Edits to a minibinder against serine acetyltransferase

The target is serine acetyltransferase from Flavobacteriaceae: MLISQIIKAAKQNSNFKGKIVVCNYVFMRYFRIRMNNIFTKILFSPVIILYKFITDFLLKCEIPASTVIGEGLVIHHATGLVLNNKVVVGKNVTLKHNTTIGNKESLEGEDLGSPVIGNNVLIGPHSIIIGPIIIGDNAIIGAGSVVVKDVLPYTVVAGNPAKVIHILNKK

The starting binder is: GEVKKLKRQLKILRKNRKRYKRINKETLKLYKKEGDEYYEEVKKEVEEDGQEALDERIAEVERELKKAEEAEAAQ

A model of the two together, with the target as the first chain:
């Protein structure tokens, strides 16, 4: 179960840093969802701390333990990834380095929401995706894009601000 | 408190779930017409509206809210 999921995550990630991040995320999530009382919170806290040490401190890759990420996550190069803890990531998403996926706050500091990333999305390096937006299934975010509006499924967006540059045909 | 915070998170998540459905519906406007084999496949995937991670997050917050409400009631 857990071990087979970790092996699967390792095989899906050809990049060494990606293997480390995703495998540690899978391991950490197994224990985090089982922290249901004060005893398990204390017992399993070292797992959360180790996860943060490896990903955030060593690899400079901030993917909070509370971030819900679907199966099949692929990470290339990892460095400079920063996800807000309320981001939701679908299945089979690819994340590349120096990418920020974060919330938007009001002038009074109120959290207005974080992005929802659909299934089978490819997010190019140096991308910025901010606010209460939806990135549709099978979308492609071009390298260096600043995405502040919803992205339709099966589209390619690029630029700052990101705009549709292509509409994908599925095979 | 924690109950109020969780209720706000849940409201945002449910709004996003509705927006997810709407954006899928808009996508069909990009892929219309008989004769395109992929149109029917894309239509089926879009109409199924599968976003398991978002549904899992909603369920997770719903469980957390229930626990928080029970904890307040027990005090």
């Amino acid at each position: 179960m857990l071990i087979s999921q970790i092996i699967k995550a390792a095989k899906q990630n050809s990049n060494f840093k990606g293997k480390i991040v995703v495998c540690n995320y899978v391991f950490m999530r197994y224990f985090r969802i089982r922290m249901n009382n004060i005893f398990t919170k204390i017992l399993f806290s070292p797992v959360i701390i180790l996860y943060k040490f490896i990903t955030d401190f060593l690899l400079k890759c901030e993917i909070p333990a509370s971030t819900v990420i679907g199966e099949g996550l692929v990470i290339h190069h990892a460095t400079g990834l920063v996800l807000n803890n309320k981001v939701v990531v679908g299945k089979n998403v690819t994340l590349k380095h120096n990418t920020t996926i974060g919330n938007k706050e009001s002038l009074e500091g109120e959290d207005l929401g974080s992005p929802v990333i659909g299934n089978n999305v490819l997010i190019g390096p140096h991308s910025i995706i901010i606010g209460p937006i939806i990135i549709g299934d099978n979308a492609i975010i071009g390298a260096g894009s600043v995405v502040v509006k919803d992205v339709l499924p099966y589209t390619v967006v690029a630029g700052n601000p990101a705009k549709v540059i292509h509409i994908l045909n599925k095979k | 408190g924690e109950v109020k915070k969780l209720k706000r998170q849940l409201k945002i998540l449910r709004k996003n779930r509705k927006r997810y459905k709407r954006i899928n519906k808009e996508t069909l406007k990009l892929y219309k017409k008989e004769g395109d084999e992929y149109y029917e496949e894309v239509k089926k995937e879009v109409e199924e509206d599968g976003q398991e991670a978002l549904d899992e997050r909603i369920a997770e917050v719903e469980r957390e809210l229930k626990k928080a409400e029970e904890a307040e009631a027990a005090q």

All structures and outcomes here are computed rather than measured, so read every effect on binding as a prediction.

1. What does p.Arg8His do in the binder's first helix? Predicted affinity stays about the same, and the starting design remains the best design so far. Like the arginine, His8 rests against target Glu110 and hydrogen-bonds to the backbone of target Asp111. Only the salt bridge to Glu110 goes, which suggests that this charge pair contributes little.

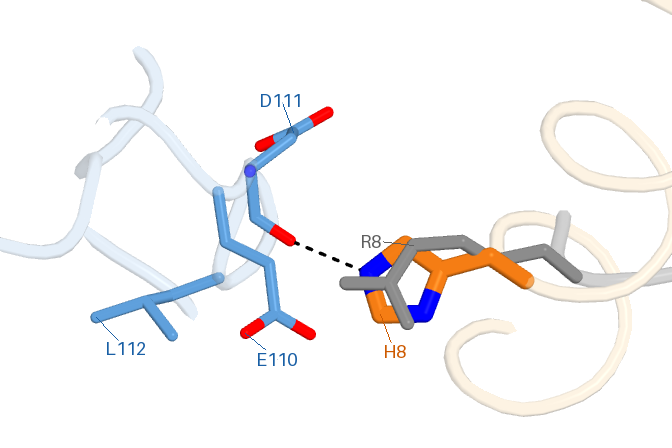
The p.Arg8His edit is shown beside target Glu110 and Asp111, with the old side chain gray, the new one orange and target residues blue. The close-ups each come from a single predicted structure, whose polar contacts are dashed; only those that persist from model to model count as bonds in the text.

2. How does the binder fare with p.Arg19Leu/p.Ala53Ser, in its first and third helices? Predicted affinity decreases sharply, and both edits are dropped. Arg19 forms a salt bridge with target Asp150, hydrogen-bonds to the backbone of target Pro132 and lies against target Ile134, whereas Ala53 only grazes the target. The variant cannot be placed reliably, so its contacts are unknown. Leucine's inability to make arginine's polar interactions is a plausible cause, although this round does not separate the edits.

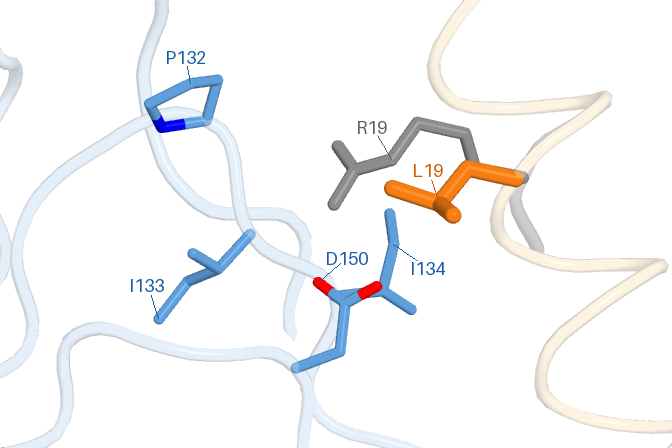
The p.Arg19Leu edit appears near target Pro132, Ile134 and Asp150, with the variant laid onto the earlier design's pose.

3. What follows from p.Asp36Ser, in the loop after the binder's first helix? Predicted affinity increases, and the edit is carried forward. Asp36 has no lasting contact with the target, while Ser36 brushes target Leu168 and Asn169. A small, uncharged side chain may let the loop approach more easily, though such light contact does not fully explain the gain.

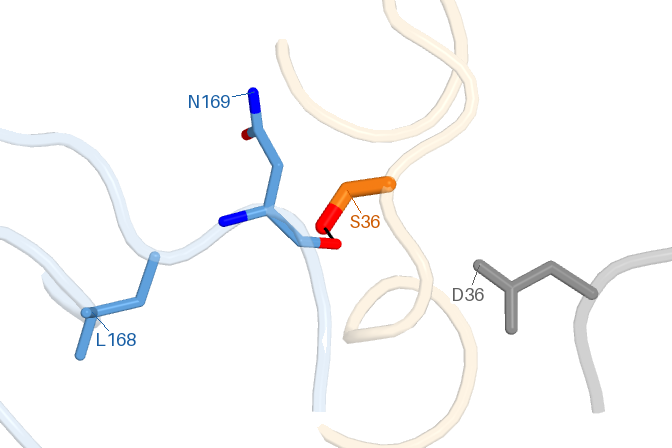
The p.Asp36Ser edit appears beside target Leu168 and Asn169, with the old binder laid onto the new pose.

4. What is the effect of p.Arg8Lys/p.Thr27Ala, both in the first helix? There is little change in predicted affinity, so neither edit is kept. Lys8 retains the salt bridge with target Glu110 but gives up arginine's other contacts, and Ala27 sits against target Pro153 as threonine does. Elsewhere, binder Glu52 gains a salt bridge with target Lys91, while binder Ile23 parts from Pro153.

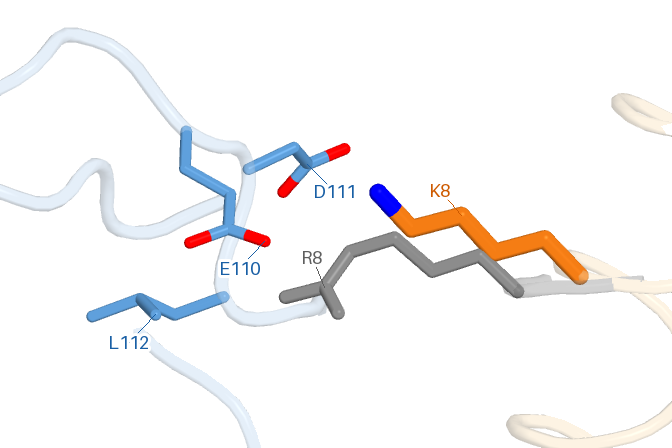
The p.Arg8Lys edit is drawn with target Glu110, Asp111 and Leu112.

5. What happens with p.Gln51His, in the loop before the binder's third helix? Predicted affinity increases, making this the best design so far. Gln51 only skims the target, but His51 lies against target Val116 and hydrogen-bonds to the backbone of target Ile117. The ring probably suits this spot by offering both a flat face and a polar nitrogen. Binder Tyr20 also gains a hydrogen bond to target Asn119, while binder Ile23 loses contact with target Asp150.

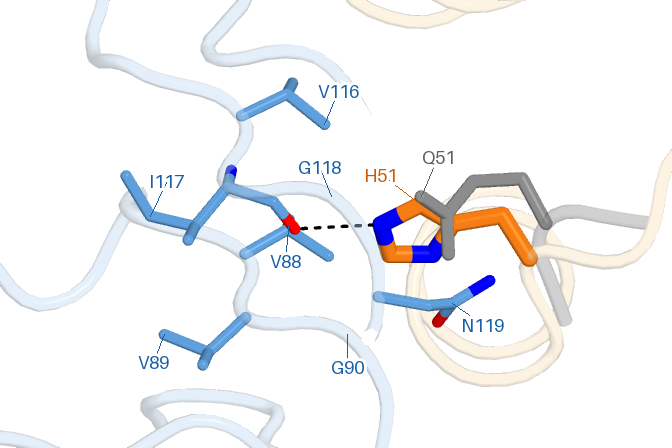
The p.Gln51His edit is shown among target residues including Val116, Ile117 and Asn119.

6. How does p.Tyr31Leu, late in the first helix, compare with the best design so far? Predicted affinity is essentially unchanged, and the edit is set aside. Tyr31 leans on target Tyr154 and hydrogen-bonds to the backbone of target Leu168. Leu31 finds no consistent partner, and binder Ile23 loses contact with target Ile134. The contacts do not explain why these losses cost so little.

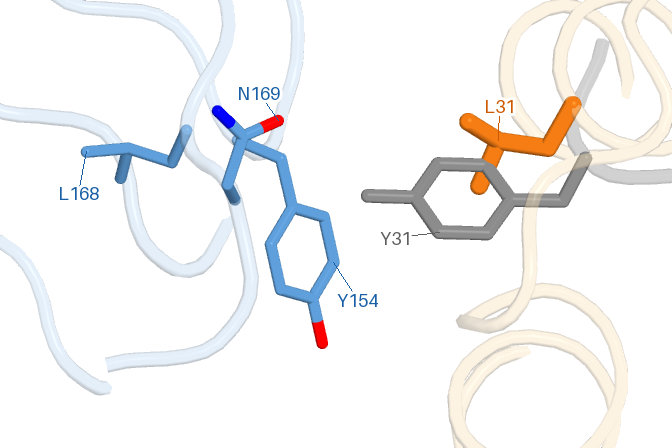
The p.Tyr31Leu edit is drawn with target Tyr154, Leu168 and Asn169.

7. What does p.Thr27Gly do, one turn earlier in that helix? Predicted affinity holds about level, leaving the best design so far in place. Thr27 presses against target Pro153, whereas glycine, lacking a side chain, scarcely reaches it. Binder Tyr20, Ile23 and Leu30 gain contacts with target Ile134, Asp150 and Ile167, respectively. These gains may be offset as Ile23 leaves Pro153 and binder Arg8 loses its packing and its hydrogen bond.

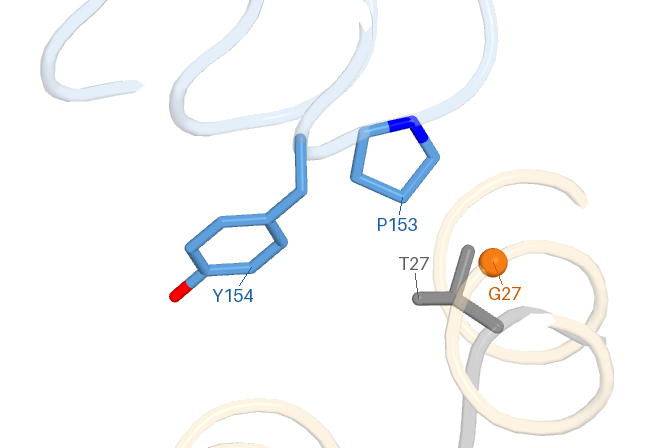
The p.Thr27Gly edit is shown beside target Pro153 and Tyr154.

8. What comes of combining them as p.Thr27Gly/p.Tyr31Leu? Together they increase predicted affinity, and both are carried forward. Gly27 again makes only faint contact, but Leu31 now reaches target Tyr154. Binder Leu30 and Glu34 gain contact with target Ile167, binder Ile23 trades target Pro153 for Asp150, and binder Arg8 and Asn16 lose some packing. Neither edit helps alone, so the likely reading is that less bulk at both positions lets the helix settle more snugly.

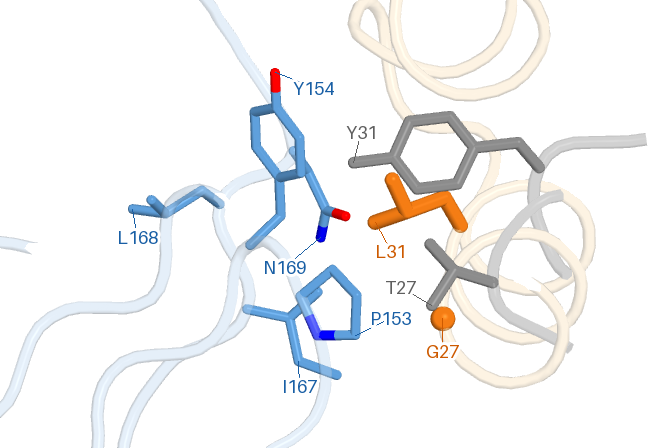
The p.Thr27Gly/p.Tyr31Leu edits appear with target residues including Pro153, Tyr154 and Ile167.

9. How does the design respond to p.Asn16Arg, midway along the first helix? Predicted affinity hardly moves, and Asn16 stays. Asparagine touches target Val116, while the longer arginine instead lies against target Pro132 and hydrogen-bonds to the backbone of target Ser114 and Ile133. The new bonds may only repay the lost contact and the cost of ordering a flexible side chain.

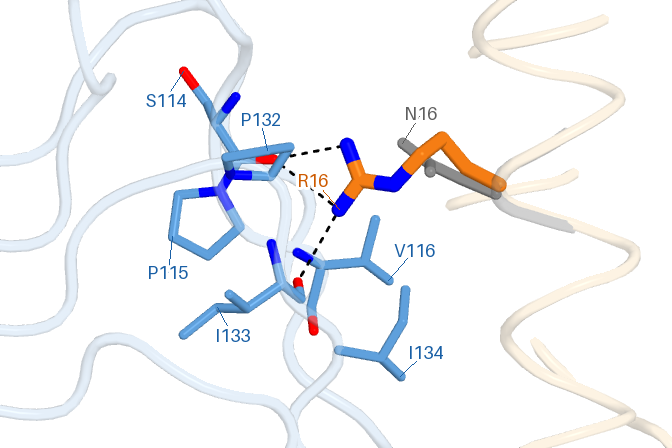
The p.Asn16Arg edit is shown among target residues including Ser114, Val116, Pro132 and Ile133.

10. What is the result of p.Gly27Val in the first helix? Predicted affinity decreases, so glycine is retained. Val27 makes fuller contact with target Pro153, but binder Leu31 leaves target Tyr154, binder Glu34 leaves target Ile167, and binder Ser36 loses a hydrogen bond to the backbone of target Leu168. The branched side chain seems to hold the end of the helix away from the target.

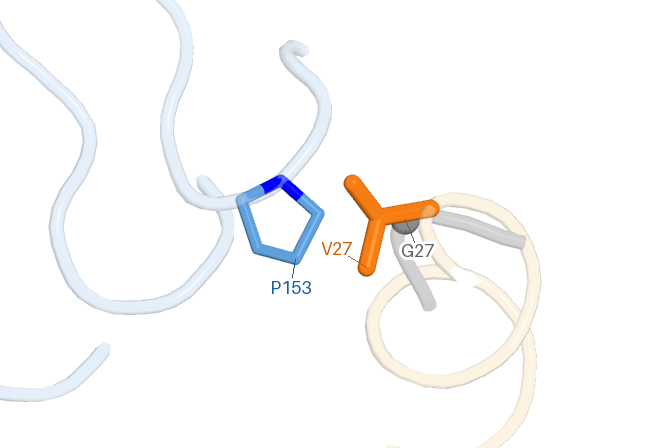
The p.Gly27Val edit is drawn beside target Pro153.

11. What does p.His51Met do in the loop before the third helix? It leaves predicted affinity much as it is, and histidine stays. Met51 touches target Gly90 in place of histidine's contacts with target Val116 and Ile117. Binder Asn16 regains target Ile134, while binder Glu45 and Lys67 lose hydrogen bonds. Other packing can apparently stand in for histidine's hydrogen bond.

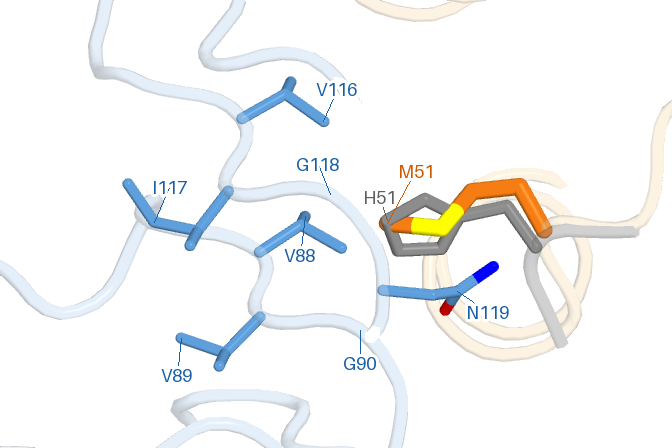
The p.His51Met edit appears among target residues including Gly90, Val116 and Ile117.

12. How does p.Arg19Lys fare in the first helix? Predicted affinity is about equal, and the edit is not adopted. Lys19 reproduces arginine's salt bridge with target Asp150, its hydrogen bond to the backbone of target Pro132 and its contact with target Ile134. A long, positively charged side chain appears to be what counts here, consistent with round 2.

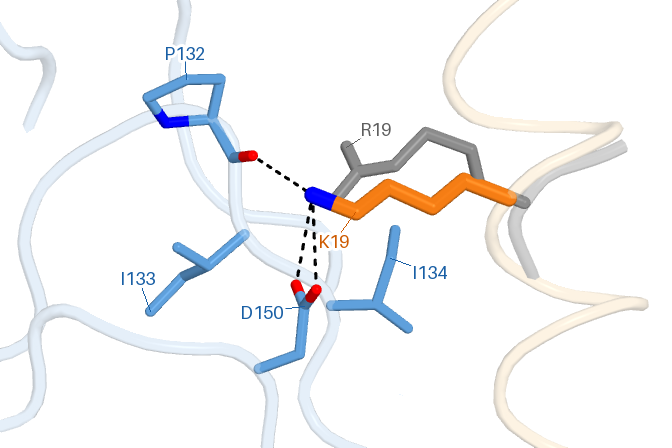
The p.Arg19Lys edit is shown with target Pro132, Ile133, Ile134 and Asp150.

13. What follows from p.Tyr20Gln, at the next binder position? Predicted affinity decreases, and tyrosine is kept. Tyr20 lies against target Ile134 and Asp137 while hydrogen-bonding to target Asn119 and Asp137. Gln20 preserves only the Ile134 contact. Although polar, glutamine probably lacks the reach and rigidity with which the aromatic ring positions its hydroxyl.

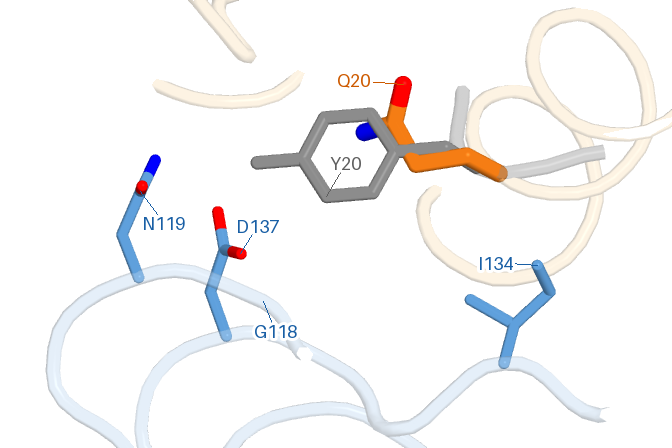
The p.Tyr20Gln edit is drawn with target Gly118, Asn119, Ile134 and Asp137.

14. What happens with p.Gly27Leu in the first helix? The edit decreases predicted affinity and is discarded. Leu27 engages target Pro153 and Tyr154, well beyond glycine's faint touch, but binder Leu31 loses Tyr154 and binder Leu30 loses target Ile167. Binder Ile23 also shifts from target Asp150 to Pro153. As with valine, contact gained here seems to come at the neighbors' expense.

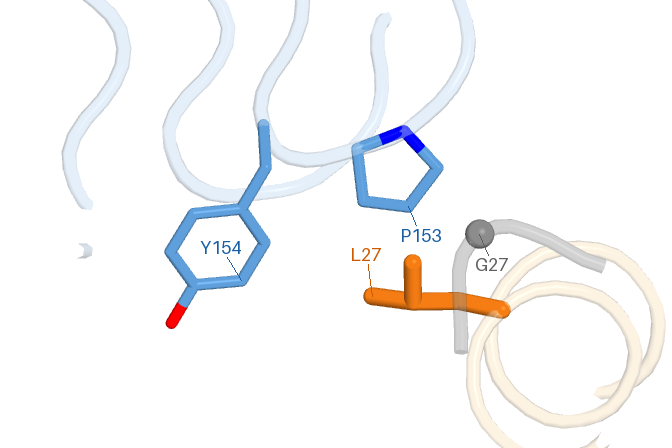
The p.Gly27Leu edit appears beside target Pro153 and Tyr154.

15. What is the effect of p.Leu54Lys/p.Glu56Met in the third helix? Predicted affinity decreases steeply, and the best design so far stands. Lys54 keeps leucine's contact with target Val88 and adds target Val116, but brings a charge to these nonpolar residues. Met56 loses glutamate's salt bridge with target Arg29 and most of its contact with target Val68. Among other shifts, binder Glu60 loses its salt bridge with target Arg32. Either edit, or both, could be responsible.

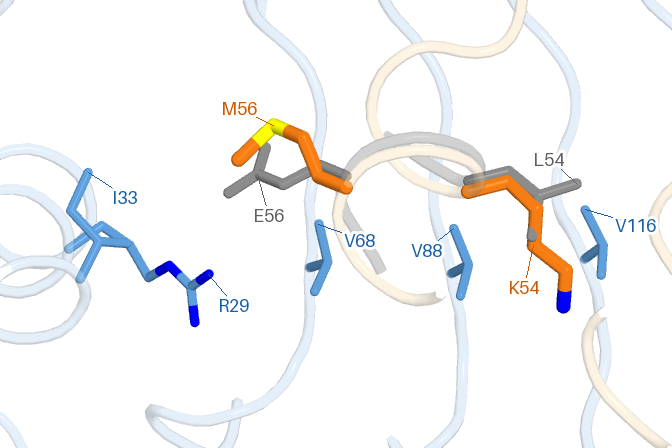
The p.Leu54Lys/p.Glu56Met edits are shown with target residues including Arg29, Val68, Val88 and Val116.

The best design overall comes from round 8 and carries p.Thr27Gly/p.Tyr31Leu/p.Asp36Ser/p.Gln51His, with a large increase in predicted affinity over the start. Its sequence is: GEVKKLKRQLKILRKNRKRYKRINKEGLKLLKKEGSEYYEEVKKEVEEDGHEALDERIAEVERELKKAEEAEAAQ

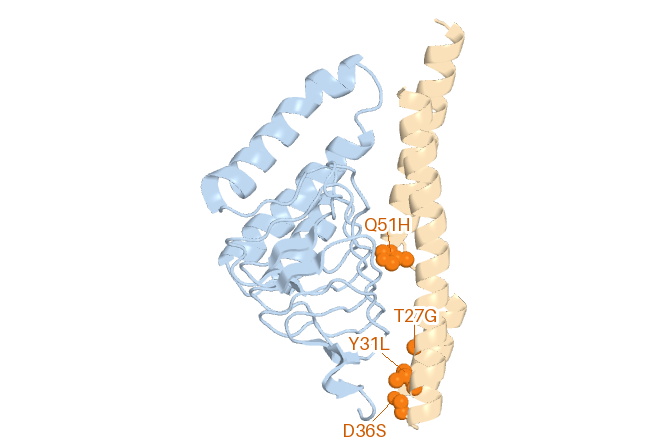
The whole final complex is shown with the target pale blue, the binder pale orange and the side chains that differ from the start as orange spheres.

Against this target, the predictions favor a long positive side chain at binder position 19, facing target Asp150, and tyrosine at binder position 20, reaching target Asn119 and Asp137. Further along the helix, they favor Gly27 paired with Leu31, which meets target Tyr154. In the binder's loops, they prefer small, neutral Ser36 near the backbone of target Leu168 and Asn169, and a side chain that can pack at position 51, whether histidine or methionine. Binder positions 8 and 16 tolerate the edits tried.

The predictions argue against valine or leucine at binder position 27 and glutamine at 20. With less certainty, because the evidence comes from paired edits, they also favor preserving the charge at 19, keeping binder Leu54 nonpolar against target Val88, and keeping binder Glu56 acidic opposite target Arg29.